Nanobody variants against a Rhizobium DUF7674 domain protein

The binder covers a mostly helical surface of the target. Greasy and aromatic side chains line its middle, an arginine-bearing stretch marks one side, and an acidic loop marks another. The target is a DUF7674 domain-containing protein from Rhizobium, and the binder is a nanobody. Nothing here has been tested at the bench: the structures and every effect on binding are model predictions.

Target sequence: MSKDKTNQSSFEFDRSNMFEPLLEADPSFCGMWESFKRTYESDDDELPNYIALAELARHLVQNLETGNTNRFSAVFDVVERWHLTGDPYVKETATIGLLEDLQNTRLHRNTRPEDFLSWLQPETRIWWVKVQEFWTTGKLIR

Starting nanobody: QVQLVESGGGLVQAGGSLRLSCAASGSISGFLIMGWYRQAPGKQRELVAAILFGGRTFYADSVKGRFTLSRDNAKNTVYLQMNSLKPEDTAVYYCNVLLDDYYWGQGTQVTVSS

Backbone model:
């Protein structure tokens, strides 16, 4: 029986609390989050947080499109913390659920995914690049 | 504008199979979420299965192992293969896609007789 432990027992974020700091960073997302919770809160399926992150991506691109970026510094600080101190689920959903969707060119009308770059902190930027590689080569993100 | 048209519903005996199709009349390239919901009489609409941007799929626990999503990008169509059907699968099945907004089909009836 393996005694190796690959997960830290003291992760700052897990599936249940990862959105708490995001709602503080951008309260304008609270309405969508409350609607999401009411629809999916008792579901044990991992799909629900991916749905919420797709909604968040749409929300952030809409704000980018309208120049409503006053909260972006705070939002991307939270995303950086997800990548640094989240458990494996949070780290995966922050990249696959959020960063992939922010690079979805279908969401962008008058903006481009690259317009987010100035807001990305160091760890998020590493994963942003890996997502770009996925779209061009099919290389899995890991 | 995107319009979604479901087909392939019908009456089937328990244990049988059906294949639902959802054809889009506009480009759904770059969708965030595409999938199937169902609504039985007197019940709330519930998620059955979904495909995320990037290809990851999810299924409701009640249909795992029995239902399979697939897509044909050339035909701009998503399929739901439904095997081992049960009377409790009886519902109107709706195709849905999230792009810049939510788009819904009109629904196709599936009836499973005991």
């Amino acid at each position: 029986m393996s005694k190796d432990k690959t997960n830290q027992s003291s992760f700052e974020f897990d599936r249940s609390n990862m959105f708490e700091p995001l709602l503080e960073a951008d309260p304008s997302f609270c309405g969508m989050w409350e609607s999401f919770k009411r629809t999916y809160e008792s579901d044990d399926d991992e799909l629900p947080n991916y749905i919420a992150l797709a909604e968040l991506a749409r929300h952030l691109v809409q704000n980018l499109e309208t120049g409503n970026t006053n909260r972006f510094s705070a939002v991307f600080d939270v995303v950086e913390r997800w990548h640094l101190t989240g458990d494996p689920y949070v780290k995966e959903t922050a990249t696959i659920g959020l960063l992939e969707d922010l690079q979805n060119t279908r969401l962008h009308r008058n903006t481009r995914p690259e317009d987010f770059l100035s807001w990305l902190q160091p760890e998020t930027r590493i994963w942003w690049v890996k997502v770009q590689e996925f779209w061009t080569t099919g290389k899995l993100i890991r | 504008q995107v319009q979604l048209v479901e087909s392939g519903g019908g009456l089937v005996q328990a244990g049988g199979s059906l294949r639902l199709s959802c054809a889009a009349s506009g480009s759904i390239s770059g969708f965030l979420i595409m999938g199937w919901y169902r609504q039985a009489p007197g019940k709330q609409r519930e998620l059955v299965a979904a495909i995320l941007f990037g290809g990851r799929t999810f299924y409701a626990d009640s249909v795992k192992g029995r239902f399979t999503l697939s897509r044909d990008n050339a035909k701009n169509t998503v399929y739901l293969q439904m095997n081992s059907l049960k009377p409790e699968d009886t519902a109107v099945y709706y195709c849905n896609v999230l792009l810049d907004d939510y788009y819904w089909g009109q629904g196709t009836q599936v009836t499973v007789s005991s």

Numbering runs sequentially along each chain, so it does not follow antibody numbering schemes. The starting nanobody is the first baseline. In its modelled complex, CDR1 meets target residues Ala54, Asn104 and Arg106, CDR2 reaches Tyr50 and Glu100, and CDR3 lies near Glu55 and Arg58. Each variant below is compared with the baseline current at that point.

1. The substitution is Leu52 to Trp in CDR2. Leu52 rests against the target's Tyr50. The variant is expected to be a much weaker binder, so the baseline stays. The model finds no reliable placement for it, which leaves no new contacts to read. A likely reason is size: tryptophan is far bulkier than leucine and may not fit this version of the interface.

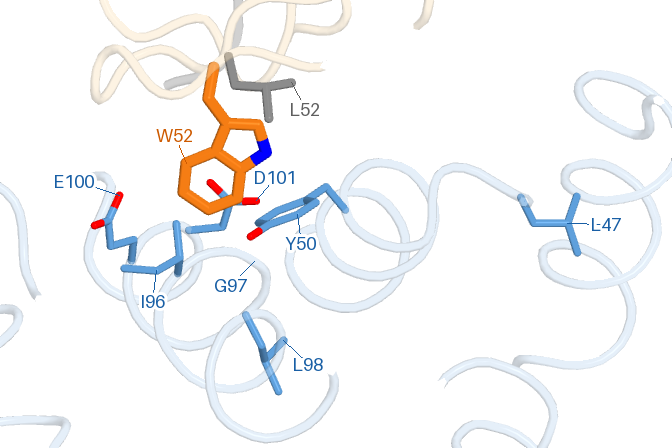
Leu52 to Trp in close-up, with the old side chain gray, the new one orange and target residues, including Tyr50, Ile96 and Gly97, blue. Only one of the repeated predictions is pictured each time, with dashes for its possible hydrogen bonds; the description keeps to bonds found in a majority of the models.

2. Here Ile33 in CDR1 is changed to Thr. Ile33 sits against two hydrophobic target residues, Ile51 and Ala54. The modelled interaction gets much weaker, and the baseline is kept. No dependable pose emerges. Threonine is more polar than isoleucine, which probably suits this greasy patch poorly.

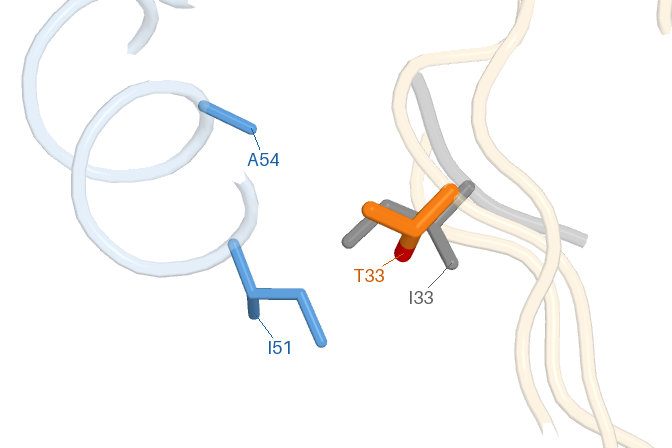
Ile33 to Thr in close-up, with target residues Ile51 and Ala54.

3. Four substitutions come together: Gly30 to Leu and Leu32 to Tyr in CDR1, Phe53 to Lys in CDR2, and Asp101 to Glu in CDR3. Gly30 makes a backbone hydrogen bond to the target's Asn104. Leu32 touches Ala54, Arg58, Asp101 and Leu107, while Phe53 touches Glu100, Asn104 and Trp135. The binder's Asp101 only grazes Arg58. Computed binding goes down sharply, and the baseline does not change. The model cannot place the variant with confidence. Putting more polar side chains at 32 and 53 may cost hydrophobic contact, but the four effects cannot be separated.

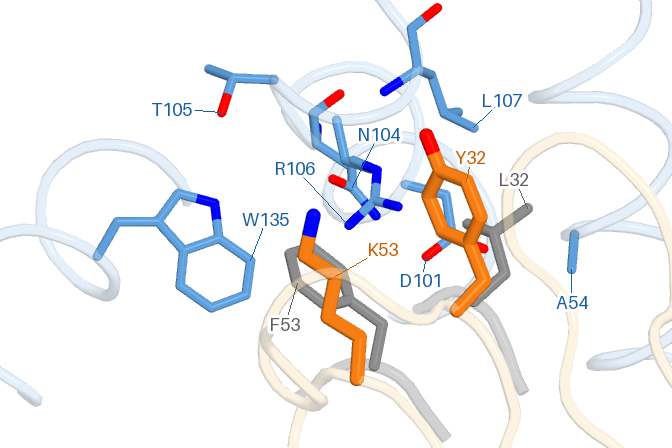
Leu32 to Tyr and Phe53 to Lys, with the variant laid onto the earlier design's pose, near target residues Ala54, Asp101, Asn104 and Trp135.

4. In CDR3, Asp100 becomes Ala. Asp100 makes a backbone hydrogen bond to the target's Arg58. This is a poorer predicted binder, though the drop is smaller than in the variants above, and the baseline stays. Its pose is too uncertain to show what replaces the old contact. Alanine still has a backbone, so the likelier loss is the negative charge near a positively charged arginine.

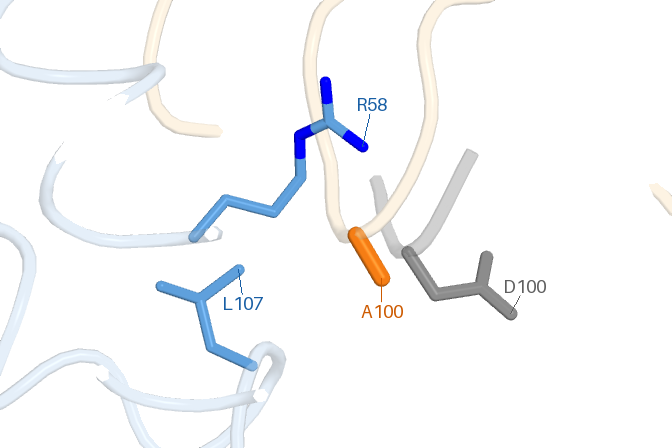
Asp100 to Ala in close-up, with target residues Arg58 and Leu107.

5. Ser29 in CDR1 is replaced by Ile. Ser29 makes a backbone hydrogen bond to the target's Arg106. The modelled interaction gets much stronger, and this variant becomes the new baseline. Ile29 keeps the same backbone bond and adds no contact of its own. The gains are at its neighbors: Phe31 now lies against Arg106, and Leu98 reaches Ala54. These may account for part of the improvement.

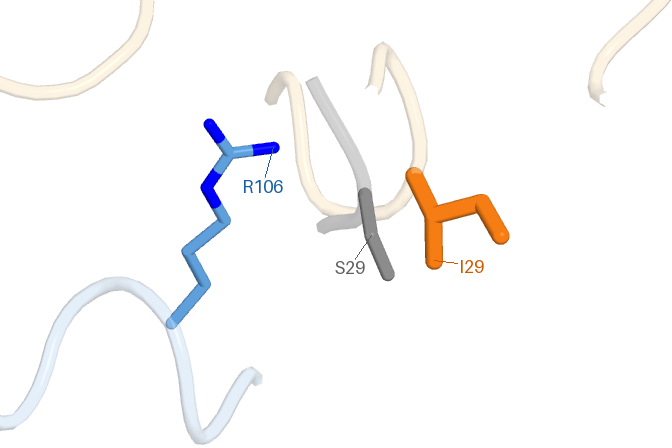
Ser29 to Ile in close-up, with target residue Arg106.

6. Two substitutions are paired, Ile28 to Tyr in CDR1 and Phe58 to Leu in CDR2. Ile28 makes only slight contact with the target's Arg106, whereas Phe58 sits against Tyr50. The pair is expected to be a much weaker binder, and the baseline holds. No trustworthy pose is available. Leucine lacks the aromatic ring that phenylalanine offers Tyr50, a plausible cost, but position 28 may share the blame.

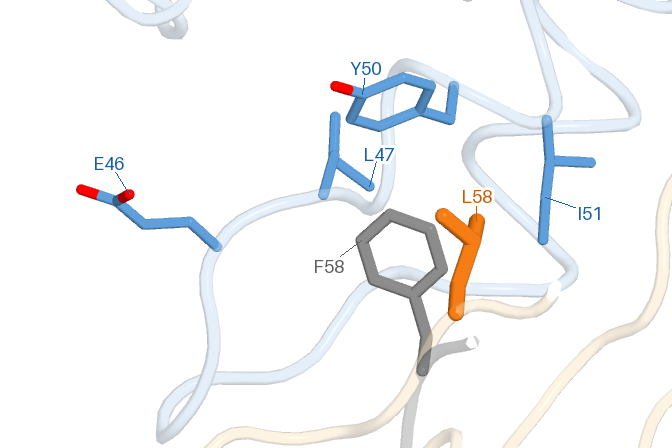
Phe58 to Leu in close-up, with target residues Glu46, Leu47, Tyr50 and Ile51.

7. Phe31 in CDR1 is changed to Pro. Phe31 lies against the target's Arg106. Computed binding goes down by a large margin, so the baseline remains. The model gives no firm placement. Proline has no aromatic ring to set against the arginine, and this probably matters.

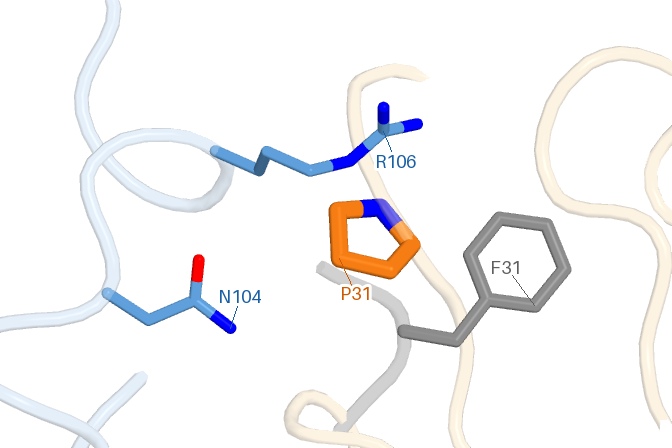
Phe31 to Pro in close-up, with target residues Asn104 and Arg106.

8. This variant combines Leu32 to Val and Ile33 to Val in CDR1 with Ala50 to Tyr and Phe58 to Leu in CDR2. Leu32 touches the target's Ala54, Asp101 and Leu107; Ile33 touches Ile51 and Ala54; Phe58 touches Tyr50. Ala50 has no lasting contact. The result is a much poorer predicted binder, and the baseline is unchanged. Its pose cannot be trusted. Tyrosine is far larger than alanine and may crowd position 50, but no single substitution can be held responsible.

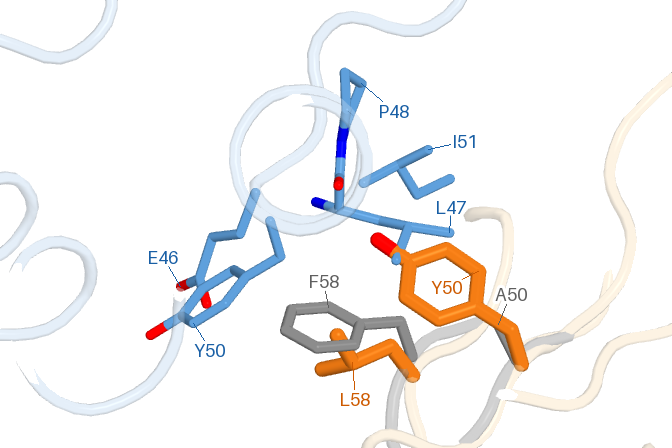
Phe58 to Leu and Ala50 to Tyr, with the variant laid onto the earlier design's pose, near target residues Leu47, Tyr50 and Ile51.

9. Four changes are made at once: Phe31 to Leu and Leu32 to Phe in CDR1, Ala50 to Ile and Tyr59 to Arg in CDR2. Phe31 contacts the target's Arg106, and Leu32 contacts Ala54, Asp101 and Leu107. Ala50 has no stable partner, and Tyr59 only brushes Asp45. The modelled interaction gets much weaker, and the baseline stays in place. Phe32 now meets Gly97, Glu100 and Asp101, Ile50 meets Ile51, and Phe53 gains Phe134. However, Leu31 and Arg59 hold nothing steadily, Ile33 loses Ala54, Phe53 loses Asn104, and Arg56 loses its hydrogen bond to Tyr50. The new contacts apparently do not make up for the lost ones.

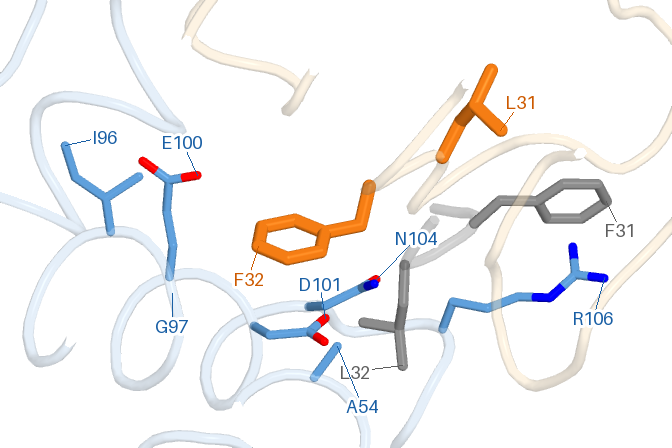
Leu32 to Phe and Phe31 to Leu in close-up, with target residues including Gly97, Glu100, Asp101 and Arg106.

10. The substitutions are Ile33 to Phe in CDR1, Ala50 to Met and Gly54 to Val in CDR2, and Tyr102 to Asp in CDR3. Ile33 rests on the target's Ile51 and Ala54, and Tyr102 both touches Glu55 and hydrogen-bonds to it. Gly54 comes only marginally near Glu100 and Phe134, and Ala50 has no steady contact. The variant is expected to bind far more weakly, and the baseline is retained. No reliable contacts can be listed. Asp102 would place a negative charge near Glu55, which is likely unfavorable, though three other changes came with it.

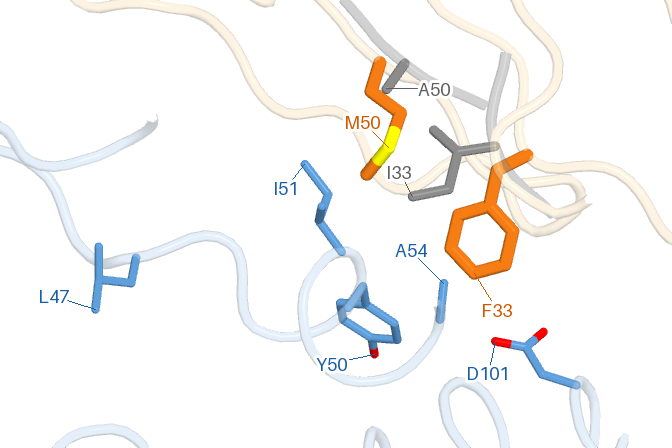
Ile33 to Phe and Ala50 to Met in close-up, with target residues including Leu47, Tyr50, Ile51 and Ala54.

11. Four substitutions are combined: Ile29 back to Ser and Met34 to Leu in CDR1, Leu52 to Trp and Phe53 to His in CDR2. Ile29 makes a backbone hydrogen bond to the target's Arg106, and Met34 has no steady contact. Leu52 touches Tyr50, while Phe53 touches Asn104 and Trp135. Computed binding goes up, and all four changes enter the new baseline. The binder shifts on the target. Ser29 keeps its backbone bond, Trp52 spans Tyr50, Ile96 and Gly97, and His53 meets Ile96, Glu100 and Asp101, with a hydrogen bond to Asp101. Elsewhere, Leu47 gains Thr39, Phe58 gains Tyr40 and Asp61 hydrogen-bonds to Ser42. Phe31 loses Arg106, and Tyr37 and Arg56 lose their hydrogen bonds to Tyr40 and Tyr50. A polar histidine probably suits the acidic pair better than phenylalanine does, but the group's effects are not separated.

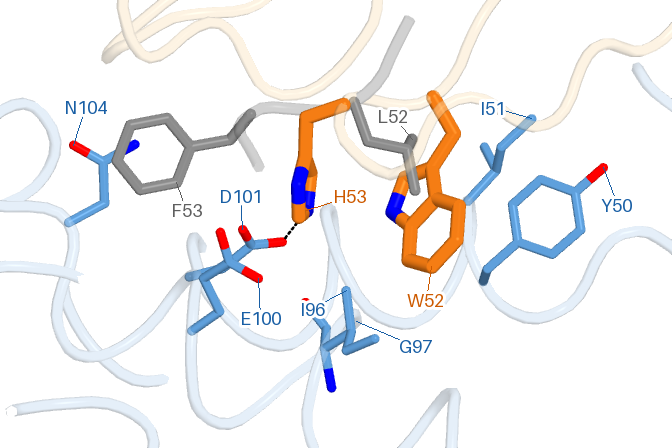
Phe53 to His and Leu52 to Trp in close-up, with target residues including Tyr50, Ile96, Glu100 and Asp101.

12. Ser29 is changed to Asp and Trp52 to Phe. Ser29 makes a backbone hydrogen bond to the target's Arg106, and Trp52 covers Tyr50, Ile96 and Gly97. The pair is a much poorer predicted binder, so the baseline stays. Asp29 keeps the backbone bond, but Phe52 reaches only Tyr50 and Ile51. The pose moves again: Tyr37 regains its hydrogen bond to Tyr40 and His53 meets Trp135, while Leu47 loses Thr39, Phe58 loses Tyr40 and Asp61 loses Ser42. The smaller ring at 52 may be part of the cause.

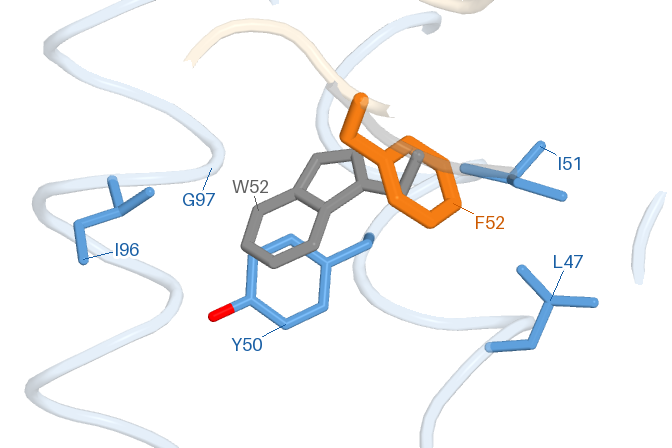
Trp52 to Phe in close-up, with target residues Leu47, Tyr50, Ile51, Ile96 and Gly97.

13. Thr57 in CDR2 becomes Ile. Thr57 has only a marginal contact with the target's Tyr50. The modelled interaction gets stronger, and Ile57 is carried forward in the new baseline. Its contact with Tyr50 is just as marginal as before, so the listed contacts do not explain the gain.

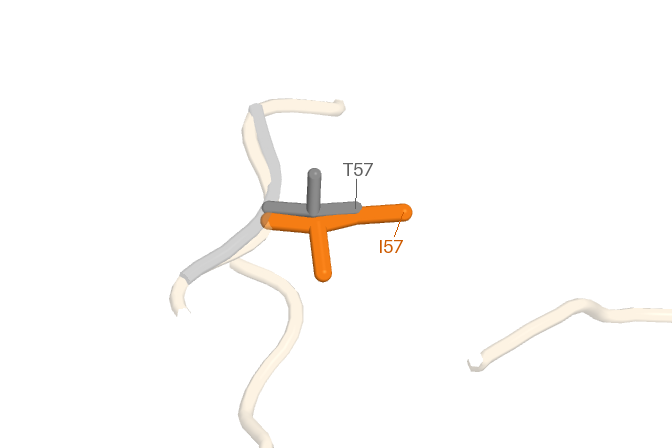
Thr57 to Ile in close-up, with no target residue close enough to be drawn.

14. Leu98 in CDR3 is replaced by Asn. Leu98 lies against the target's Arg58. The variant is expected to be a much weaker binder, and the baseline does not move. Its placement is too uncertain to yield contacts. Asparagine is polar where leucine is hydrophobic, and that loss of greasy contact is the likely problem.

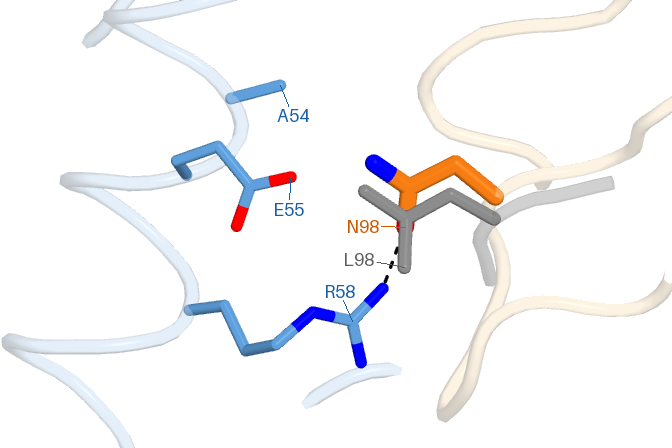
Leu98 to Asn in close-up, with target residues Ala54, Glu55 and Arg58.

15. Two CDR1 substitutions are made, Gly30 to Ser and Ile33 to Val. Gly30 makes a backbone hydrogen bond to the target's Asn104, and Ile33 touches Ile51 and Ala54. This is a better predicted binder, and both changes join the baseline. Ser30 keeps the backbone bond and adds a hydrogen bond to Arg106, while Ser29 gives up its own backbone bond there. Val33 stays on Ile51 but no longer meets Ala54. The polar side chain that glycine lacks may help at position 30, although the pair is not separated.

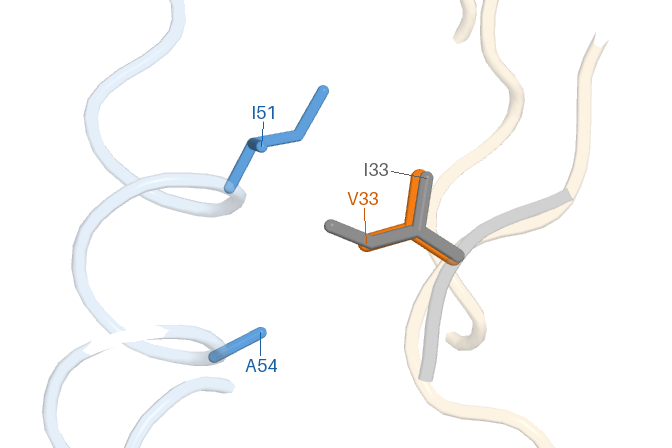
Ile33 to Val in close-up, with target residues Ile51 and Ala54.

16. Ser30 is changed to Tyr and Trp52 to Met. Ser30 hydrogen-bonds to the target's Asn104 through its backbone and also to Arg106; Trp52 covers Tyr50, Ile96 and Gly97. Computed binding goes down strongly, and the baseline is kept. Tyr30 holds the Asn104 bond and lies against Arg106 and Trp135, but Met52 touches only Tyr50 and Ile51. His53 trades Ile96 for Trp135, Tyr102 gains contact with Glu55, Ser27 loses its backbone bond to Arg106, and Leu47 loses Thr39. Methionine's lack of an aromatic ring is one plausible factor.

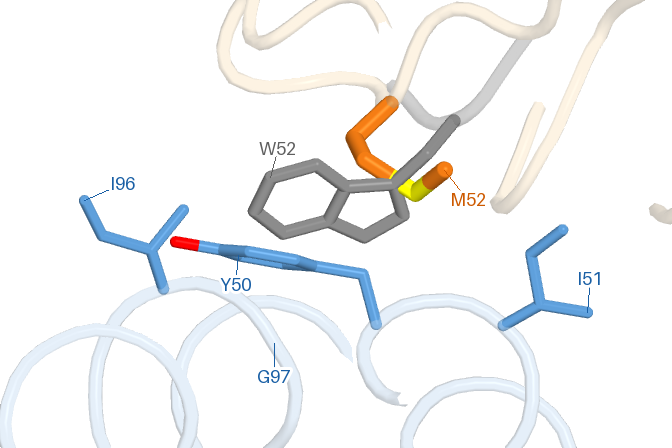
Trp52 to Met in close-up, with target residues Tyr50, Ile51, Ile96 and Gly97.

17. The four substitutions are Phe31 to Gly, His53 to Leu, Phe58 to Leu and Leu98 to Ala. Phe31 touches the target's Arg106. His53 meets Ile96, Glu100 and Asp101 and hydrogen-bonds to Asp101. Phe58 contacts Tyr40, Ser42 and Pro48, and Leu98 contacts Glu55 and Arg58. The modelled interaction gets much weaker, and the baseline stands. No confident contacts remain to compare. Leucine at 53 cannot form the side-chain hydrogen bond to Asp101, one likely loss among several.

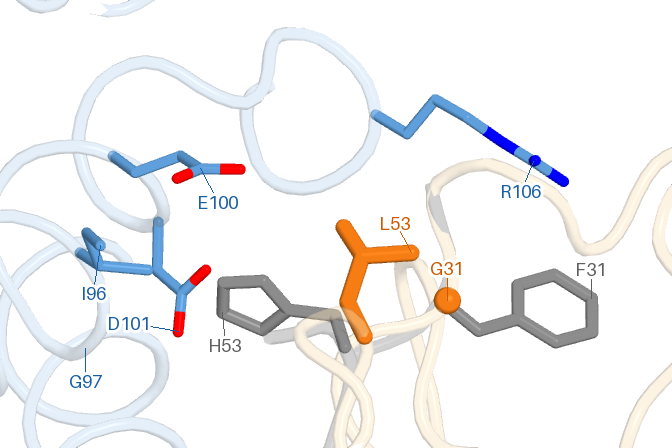
His53 to Leu and Phe31 to Gly, with the variant laid onto the earlier design's pose, near target residues Ile96, Glu100, Asp101 and Arg106.

18. Trp52 is changed to Leu and Tyr102 to Glu. Trp52 touches the target's Tyr50, Ile96 and Gly97, and Tyr102 hydrogen-bonds to Glu55. The variant is a much poorer predicted binder, and the baseline is unchanged. The model offers no dependable pose. Glu102 would bring a like charge near Glu55, a probable penalty, but the change at 52 may contribute too.

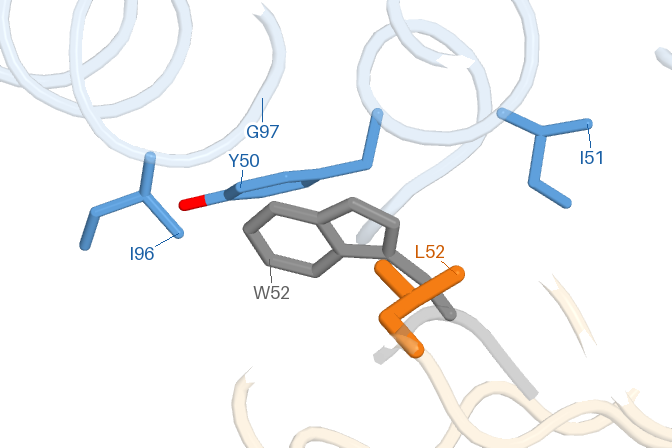
Trp52 to Leu in close-up, with target residues Tyr50, Ile51, Ile96 and Gly97.

The overall best design is the baseline set by variant 15. It differs from the start by Gly30 to Ser, Ile33 to Val, Met34 to Leu, Leu52 to Trp, Phe53 to His and Thr57 to Ile, and it is expected to be a much stronger binder than the starting nanobody.

Final nanobody: QVQLVESGGGLVQAGGSLRLSCAASGSISSFLVLGWYRQAPGKQRELVAAIWHGGRIFYADSVKGRFTLSRDNAKNTVYLQMNSLKPEDTAVYYCNVLLDDYYWGQGTQVTVSS

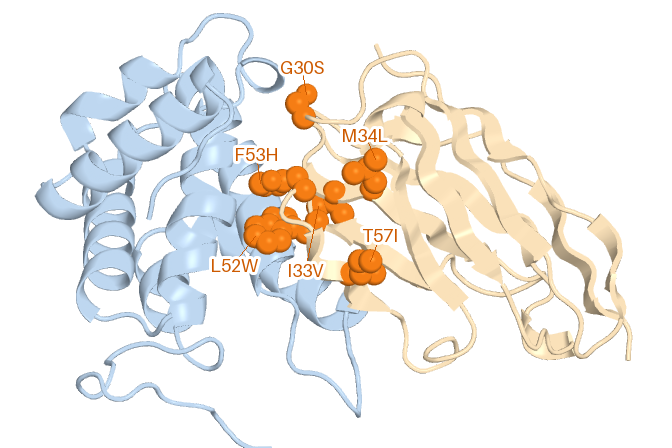
The whole final complex, with the target pale blue, the binder pale orange and the side chains that differ from the start shown as orange spheres.

What this target wants from a binder

For the greasy middle of the site, the predictions favor hydrophobic side chains. At 33, isoleucine or valine appears acceptable, while threonine alone is strongly disfavored. Leu98 is best left hydrophobic, since asparagine alone costs a great deal. Leu32 also sits in this region, but its replacements were tried only in groups.

Aromatic residues are favored at 31, 52 and 58. Proline at 31 is clearly disfavored on its own. Trp52 depends on context: it fails alone in the starting design, yet belongs to the best one, where smaller replacements appear only in losing pairs. Leucine at 58 also fails only in company, so the case for Phe58 is suggestive.

Polar groups are favored where they have partners. Ser30 hydrogen-bonds to the target's Asn104 and Arg106, and His53 to its Asp101. In the final model, Arg56 pairs with Glu92, and Lys64 with Asp44 and Asp45. Asp100 also seems worth keeping.

The predictions advise against acidic residues at 102, near the target's Glu55, and perhaps against bulk at 50, though both lessons come from combined changes. Ile57 helps for reasons the contacts do not reveal.